Student: The target is a histidine kinase from Bacillota, possibly just one domain of it.

Target sequence: MKLTIHESNDQDELEIIVKCKEMNEEVIKVLTSIRSLERKVLGTLDGKIHLLLPSDIFYFESVDKKNFAYTKQSVYEVSLRLYQIEELFGDGNFFRATKATILNLDKIKTITPRLGGRVEVTLDNGENMIVSRQYVSGLKEKIGF

Starting 63-residue minibinder: QPMPRSSRILRARAPLRRTAFVLEWDIEDIGDGDEEEVARLKAQLAEVEAEIARLKEELEALQ

Backbone model:
């Protein structure tokens, strides 16, 4: 893959041009990843709205009819429901691990199978997360283990 | 770096919720098979749920 950067004072916005011989699966993955980066997540903390980069989010959790995004520095309330997060970011690195949890797969450090068909993962921030039985096969397919 | 108080509470609650989930799972898996182990896990679950409730109250007090 060749990457070319063109800087100009006349450029009003970020432009990405994908040149390919055909629209194959590899090209679609690249476009999907680019689209995921453009969709920042709105999070609320202390009455302020923050624009969160998906790459800063370790996981989302639904609890007490609220949804939260967990980053290294802070925890933000988000208005998106988990199924909406899946639709927006599921082609990228975010994966539904339980009914209440969506993980950022880029943050996984280790994977440990457990009794009862569940899987535990350790994230780069030291947290241990659970992948419940019904989601384990999807995780195996996406990561390839 | 100082973390906001609400974030500290939520980060303390999250692993407890995962512990509660595992305990509930294990209790359901055992079912009627080992009443003594189920009673032990239920006692552990009750302790975890009490701490979760305490943290929820602390979070609500931060209005």

Where does the binder sit?

Tutor: Its first helix lies across the target's strands, from a hydrophobic patch at Phe68, Tyr70 and Val75, past acidic Glu61 and Glu127, to basic Arg118 and nearby Arg133. Nothing here is measured; all structures and binding effects are computed.

Student: Binder Leu10 rests on target Phe68 and Val75, while binder Arg18 bonds to target Tyr59, Glu127 and Asn128. Would you expect L10H+R18E to help engagement?

Tutor: No, it is predicted to hinder it. His10 still reaches the patch, but Glu18 trades those bonds for one to target Ile130's backbone. Reversing the charge probably hurts, though neither mutation is isolated.

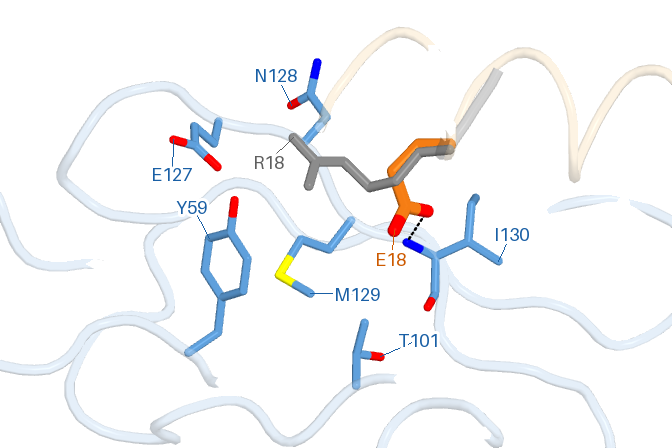
R18E near target Tyr59 and Glu127, with the old side chain gray, the new orange and target residues blue. Only one of the repeated predictions is pictured each time, with dashes for its possible hydrogen bonds; the text counts only contacts that most of the models share.

Student: Binder Ser6 grazes the target, Arg17 pairs with its Glu61, Trp25 covers its Arg118 and Arg133, and Asp26 pairs with Arg118. What does S6Y+R17Y+W25M+D26H do to affinity?

Tutor: It sharply reduces predicted affinity. No reliable pose emerges, perhaps because two salt bridges are removed.

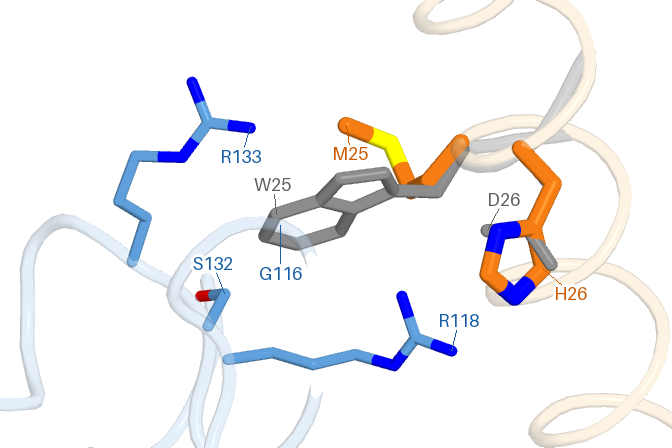
W25M+D26H overlaid on the earlier pose, near target Arg118 and Arg133.

Student: Binder Arg13 pairs with target Asp64, and Ala14 sits against target Tyr70. Is the effect of R13E+A14V positive, negative or null?

Tutor: Strongly negative in the model, with no dependable placement. Either charge repulsion or crowding by valine could be responsible.

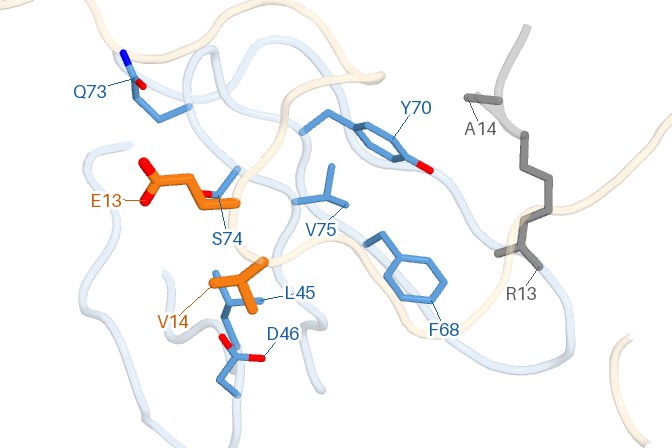
R13E+A14V overlaid on the earlier pose, with target Phe68, Tyr70 and Val75.

Student: Would L10M, replacing the leucine on target Phe68 and Val75, loosen the grip?

Tutor: No, the predicted grip stays about the same. Methionine also reaches target Val63 and Tyr70, but binder Arg13 and Ala14 lose those contacts, which may cancel the gain. Leucine stays.

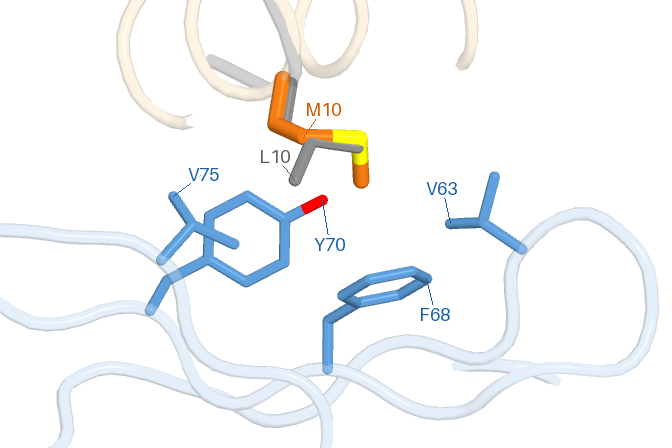
L10M among target Val63, Phe68, Tyr70 and Val75.

Student: Binder Arg11 bonds to the backbone of target Thr71 and Lys72. Does R11M+A14K+W25Y+D26Q, which also alters the partners of target Tyr70 and Arg118, gain or lose affinity?

Tutor: It loses much of its computed affinity, and its position is uncertain. Lost polar bonds and a long lysine in alanine's place are plausible causes.

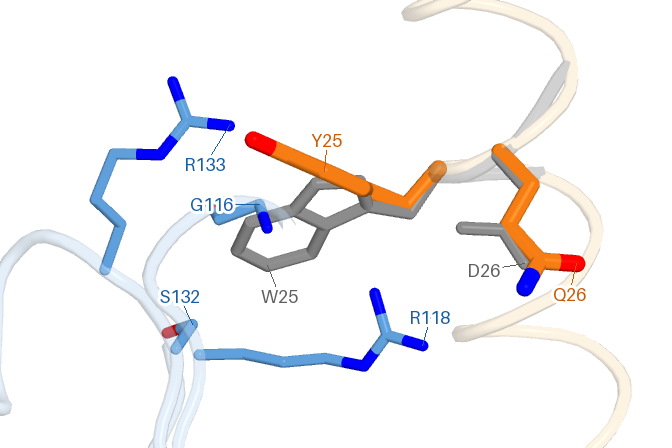
W25Y+D26Q overlaid on the earlier pose, near target Arg118 and Arg133.

Student: Binder Gln1 has no lasting contact, while Ala14 meets target Tyr70. Should Q1T+A14R help engagement?

Tutor: No, it is expected to hinder it badly, leaving no trustworthy pose. Arginine probably cannot fit where a methyl group sits.

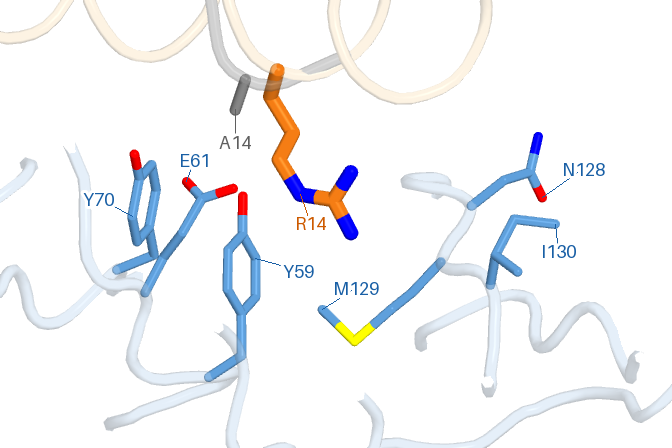
A14R with target Tyr59, Glu61 and Tyr70.

Student: What does A14P+R17K+R18M+K56R do to affinity? The original residues meet target Tyr70, Glu61, Glu127 and Asp64, respectively.

Tutor: It greatly reduces modelled affinity, with no settled pose. Proline may disrupt the helix, and methionine cannot reproduce arginine's polar bonds.

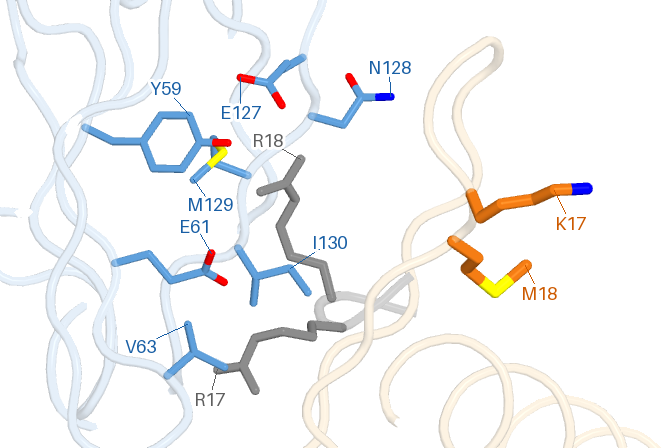
R17K+R18M overlaid on the earlier pose, near target Glu61 and Glu127.

Student: Binder Ser7 hydrogen-bonds to target Val75's backbone, Leu10 covers the patch, and Arg13 and Asp29 pair with target Asp64 and Arg133. Is S7A+L10M+R13F+D29T positive, negative or null?

Tutor: Very negative, by prediction, and the binder cannot be placed reliably. Since L10M alone is tolerated, the three polar losses are likelier causes.

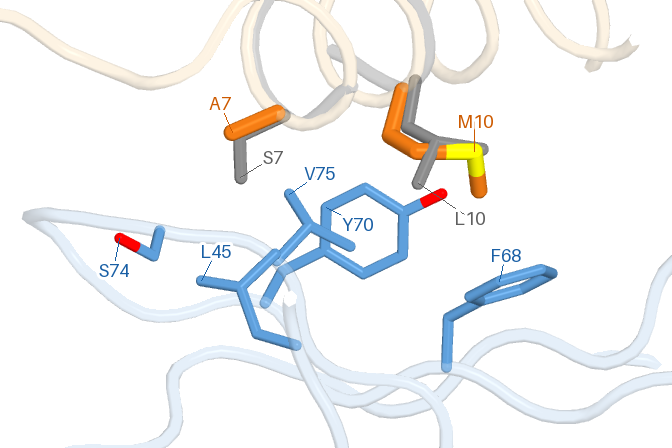
S7A+L10M overlaid on the earlier pose, near target Phe68, Ser74 and Val75.

Student: Would S7A+R18K, changing the residues bonded to target Val75 and Glu127, cost the binder its grip?

Tutor: Yes, the predicted grip loosens greatly, without a clear pose. Alanine lacks serine's hydroxyl, and lysine keeps arginine's charge but not its hydrogen-bonding geometry; either could matter.

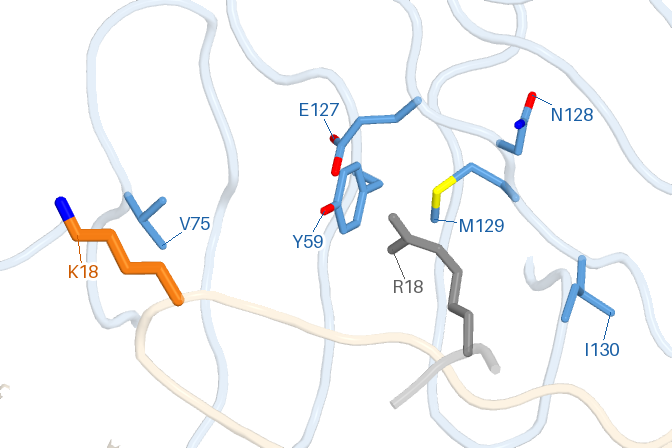
R18K overlaid on the earlier pose, near target Tyr59, Glu127 and Asn128.

Student: Binder Pro4 touches target Leu45, and Leu10 lies on the patch. Explain whether P4V+L10W gains or loses affinity.

Tutor: It loses heavily in the model, and no convincing complex forms. Tryptophan may be too bulky, though proline's loss could contribute.

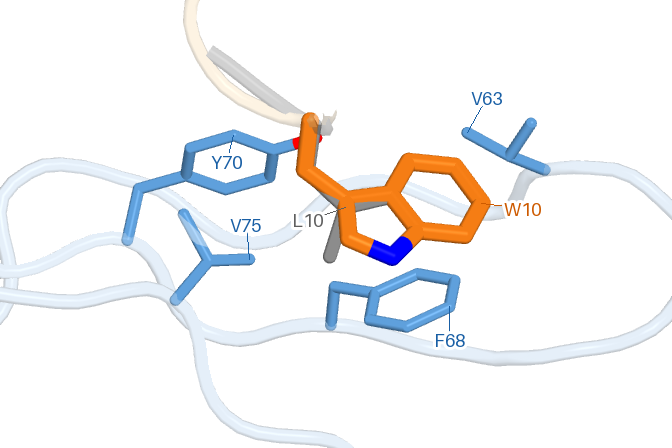
L10W with target Phe68, Tyr70 and Val75.

Student: Binder Val22 touches target Ile130, and Trp25 lies over target Gly116, Arg118, Ser132 and Arg133. Would you expect V22A+W25E to help?

Tutor: Yes, it is predicted to help, and it replaces the start as the best design so far. Glu25 forms a salt bridge with target Arg118 and a backbone hydrogen bond with Arg133, while Ala22 touches Arg118. An acid likely suits this basic corner.

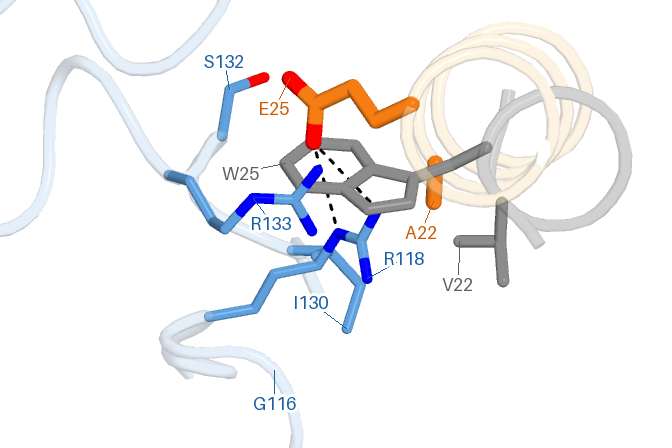
V22A+W25E near target Arg118, Ile130 and Arg133.

Student: Binder Asp26 now pairs with both those target arginines, and Asp29 with Arg133. What does adding D26T+D29E do?

Tutor: It reduces predicted affinity. Neither new residue holds a contact, although Glu29 is still acidic, suggesting that reach matters alongside charge.

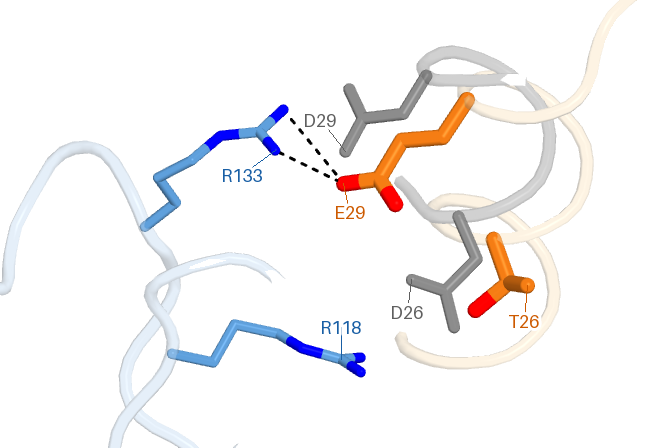
D26T+D29E near target Arg118 and Arg133.

Student: Binder Phe21 currently lies against target Thr98, Lys99 and Ala100. Is the effect of F21H positive, negative or null?

Tutor: Roughly null, as computed, so phenylalanine stays. Histidine only brushes target Ser132, but binder Arg18 gains a hydrogen bond to target Tyr59, possibly compensating.

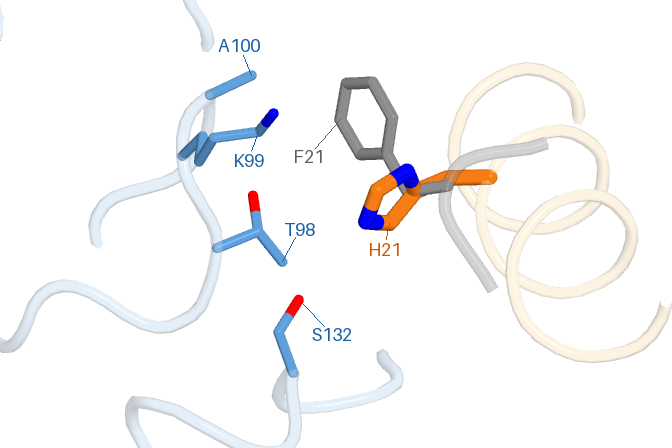
F21H with target Thr98, Lys99, Ala100 and Ser132.

Student: Binder Ala22 touches target Arg118. Would A22V loosen the grip?

Tutor: No, the predicted grip tightens, giving the best design so far. Valine reaches both target Arg118 and Ile130, probably filling the space better. Only W25E now differs from the start, so it earns the credit for the net gain.

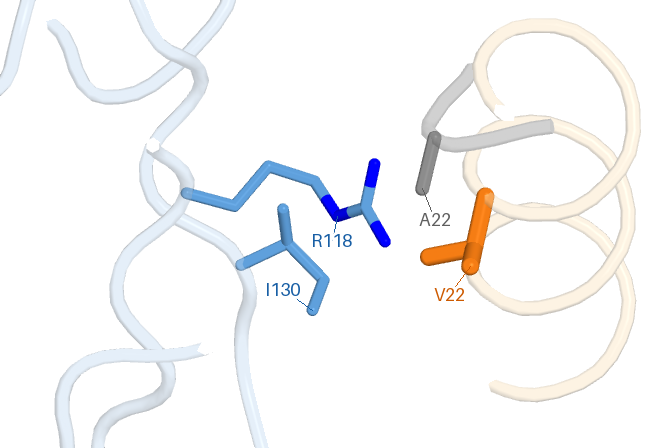
A22V beside target Arg118 and Ile130.

Student: In this design, binder Phe21 rests on target Ile130 and Ser132. Does F21I gain or lose affinity?

Tutor: It loses a great deal of predicted affinity. Isoleucine merely skims target Thr98 and Ser132. Histidine also makes little contact yet is tolerated, so contacts alone do not explain this; a flat ring may fit better than a branched chain.

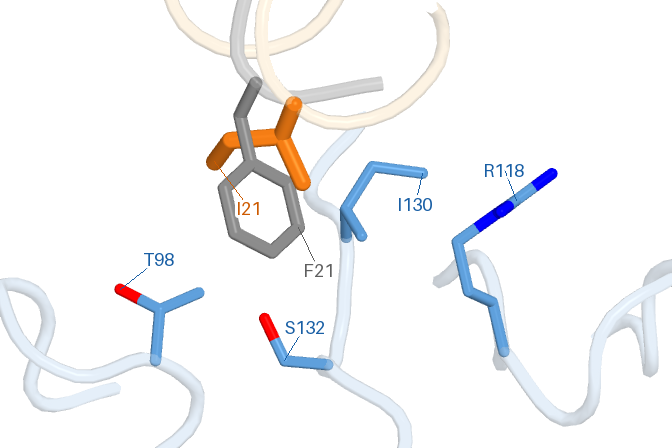
F21I with target Thr98, Ile130 and Ser132.

Student: Binder Arg13 touches target Val63 and pairs with Asp64. Should R13E alone help engagement?

Tutor: No, modelled engagement seems unaffected, and arginine stays. Glu13 just grazes Val63, so that salt bridge looks dispensable. This points to A14V in the third round, although the background differs.

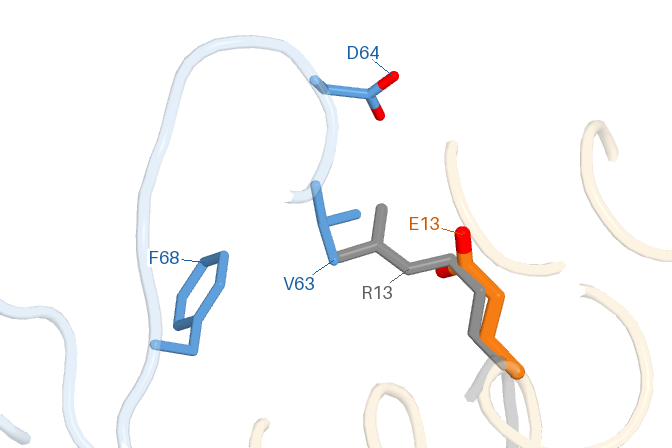
R13E near target Val63 and Asp64.

Student: Binder Ser7 nestles against target Ser74 and Val75, bonding to the latter's backbone. What does S7L do to affinity?

Tutor: It reduces computed affinity severely, leaving no credible pose. Leucine adds bulk and removes the hydroxyl, which both poorly faring S7A variants also lack.

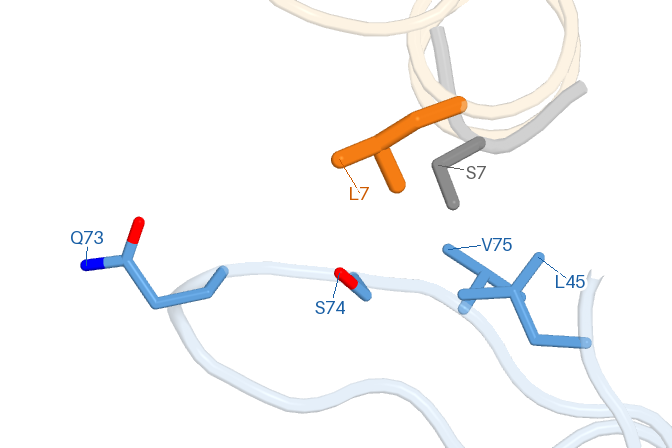
S7L overlaid on the earlier pose, near target Ser74 and Val75.

Student: Binder Pro4 meets target Leu45, and Leu10 meets target Phe68 and Val75. Is P4A+L10I positive, negative or null?

Tutor: Negative, by prediction. Both positions keep their partners, and Ile10 adds target Tyr70, so their contacts offer no clear explanation. Isoleucine's branching or a looser loop might be responsible.

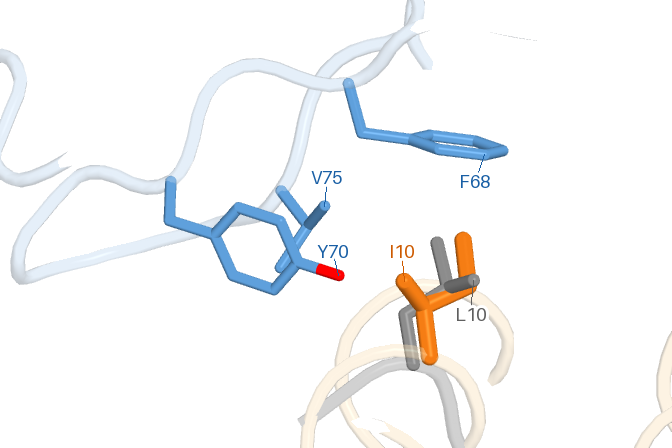
L10I against target Phe68, Tyr70 and Val75.

Student: Binder Met3 brushes target Lys72 and Gln73, while binder Gln1, Pro15 and Glu51 have no stable target contact. Does Q1N+M3E+P15A+E51R gain or lose affinity against the best design so far?

Tutor: It gains predicted affinity and is kept. Glu3 settles against target Gln73; the other three remain off the interface. Removing a helical proline may steady the binder, but no mutation can be credited alone.

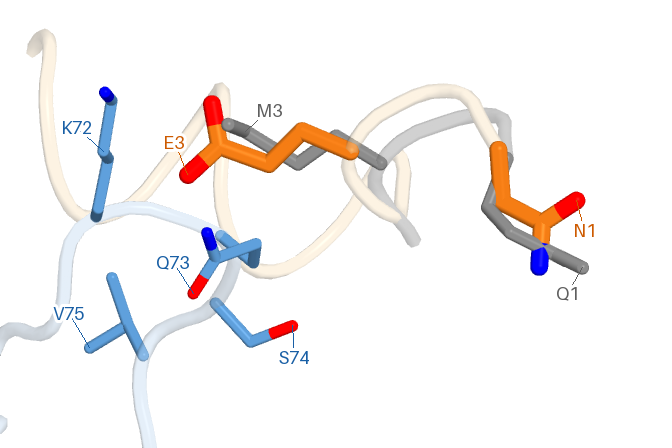
Q1N+M3E with target Lys72 and Gln73.

Student: Which design is best overall?

Tutor: That one, carrying Q1N+M3E+P15A+W25E+E51R. It is predicted to bind far better than the start, with a confidently modelled interface.

Final sequence: NPEPRSSRILRARAALRRTAFVLEEDIEDIGDGDEEEVARLKAQLAEVEARIARLKEELEALQ

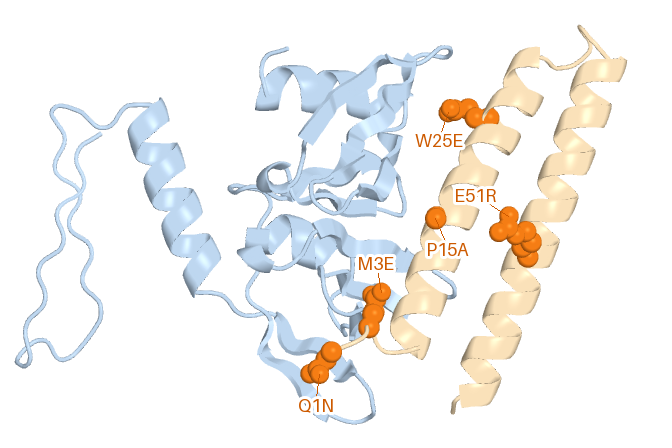
The final complex, with the target pale blue, the binder pale orange and side chains changed from the start as orange spheres.

Student: What does this target want from a binder?

Tutor: The predictions favor a helix with small residues at Ser7, bonding to target Val75's backbone, and Ala14, against target Tyr70. Between them, leucine or methionine at position 10 covers the hydrophobic patch. Binder Arg17 and Arg18 meet target Glu61 and Glu127, followed by a ring at 21 and valine at 22 near target Ile130. Binder Glu25, Asp26 and Asp29 supply acids for target Arg118 and Arg133.

They disfavor variants that enlarge Ala14, remove Ser7's hydroxyl, replace Arg17 or Arg18, put isoleucine at 21 or disturb the two aspartates, though most of those changes appear only alongside other mutations.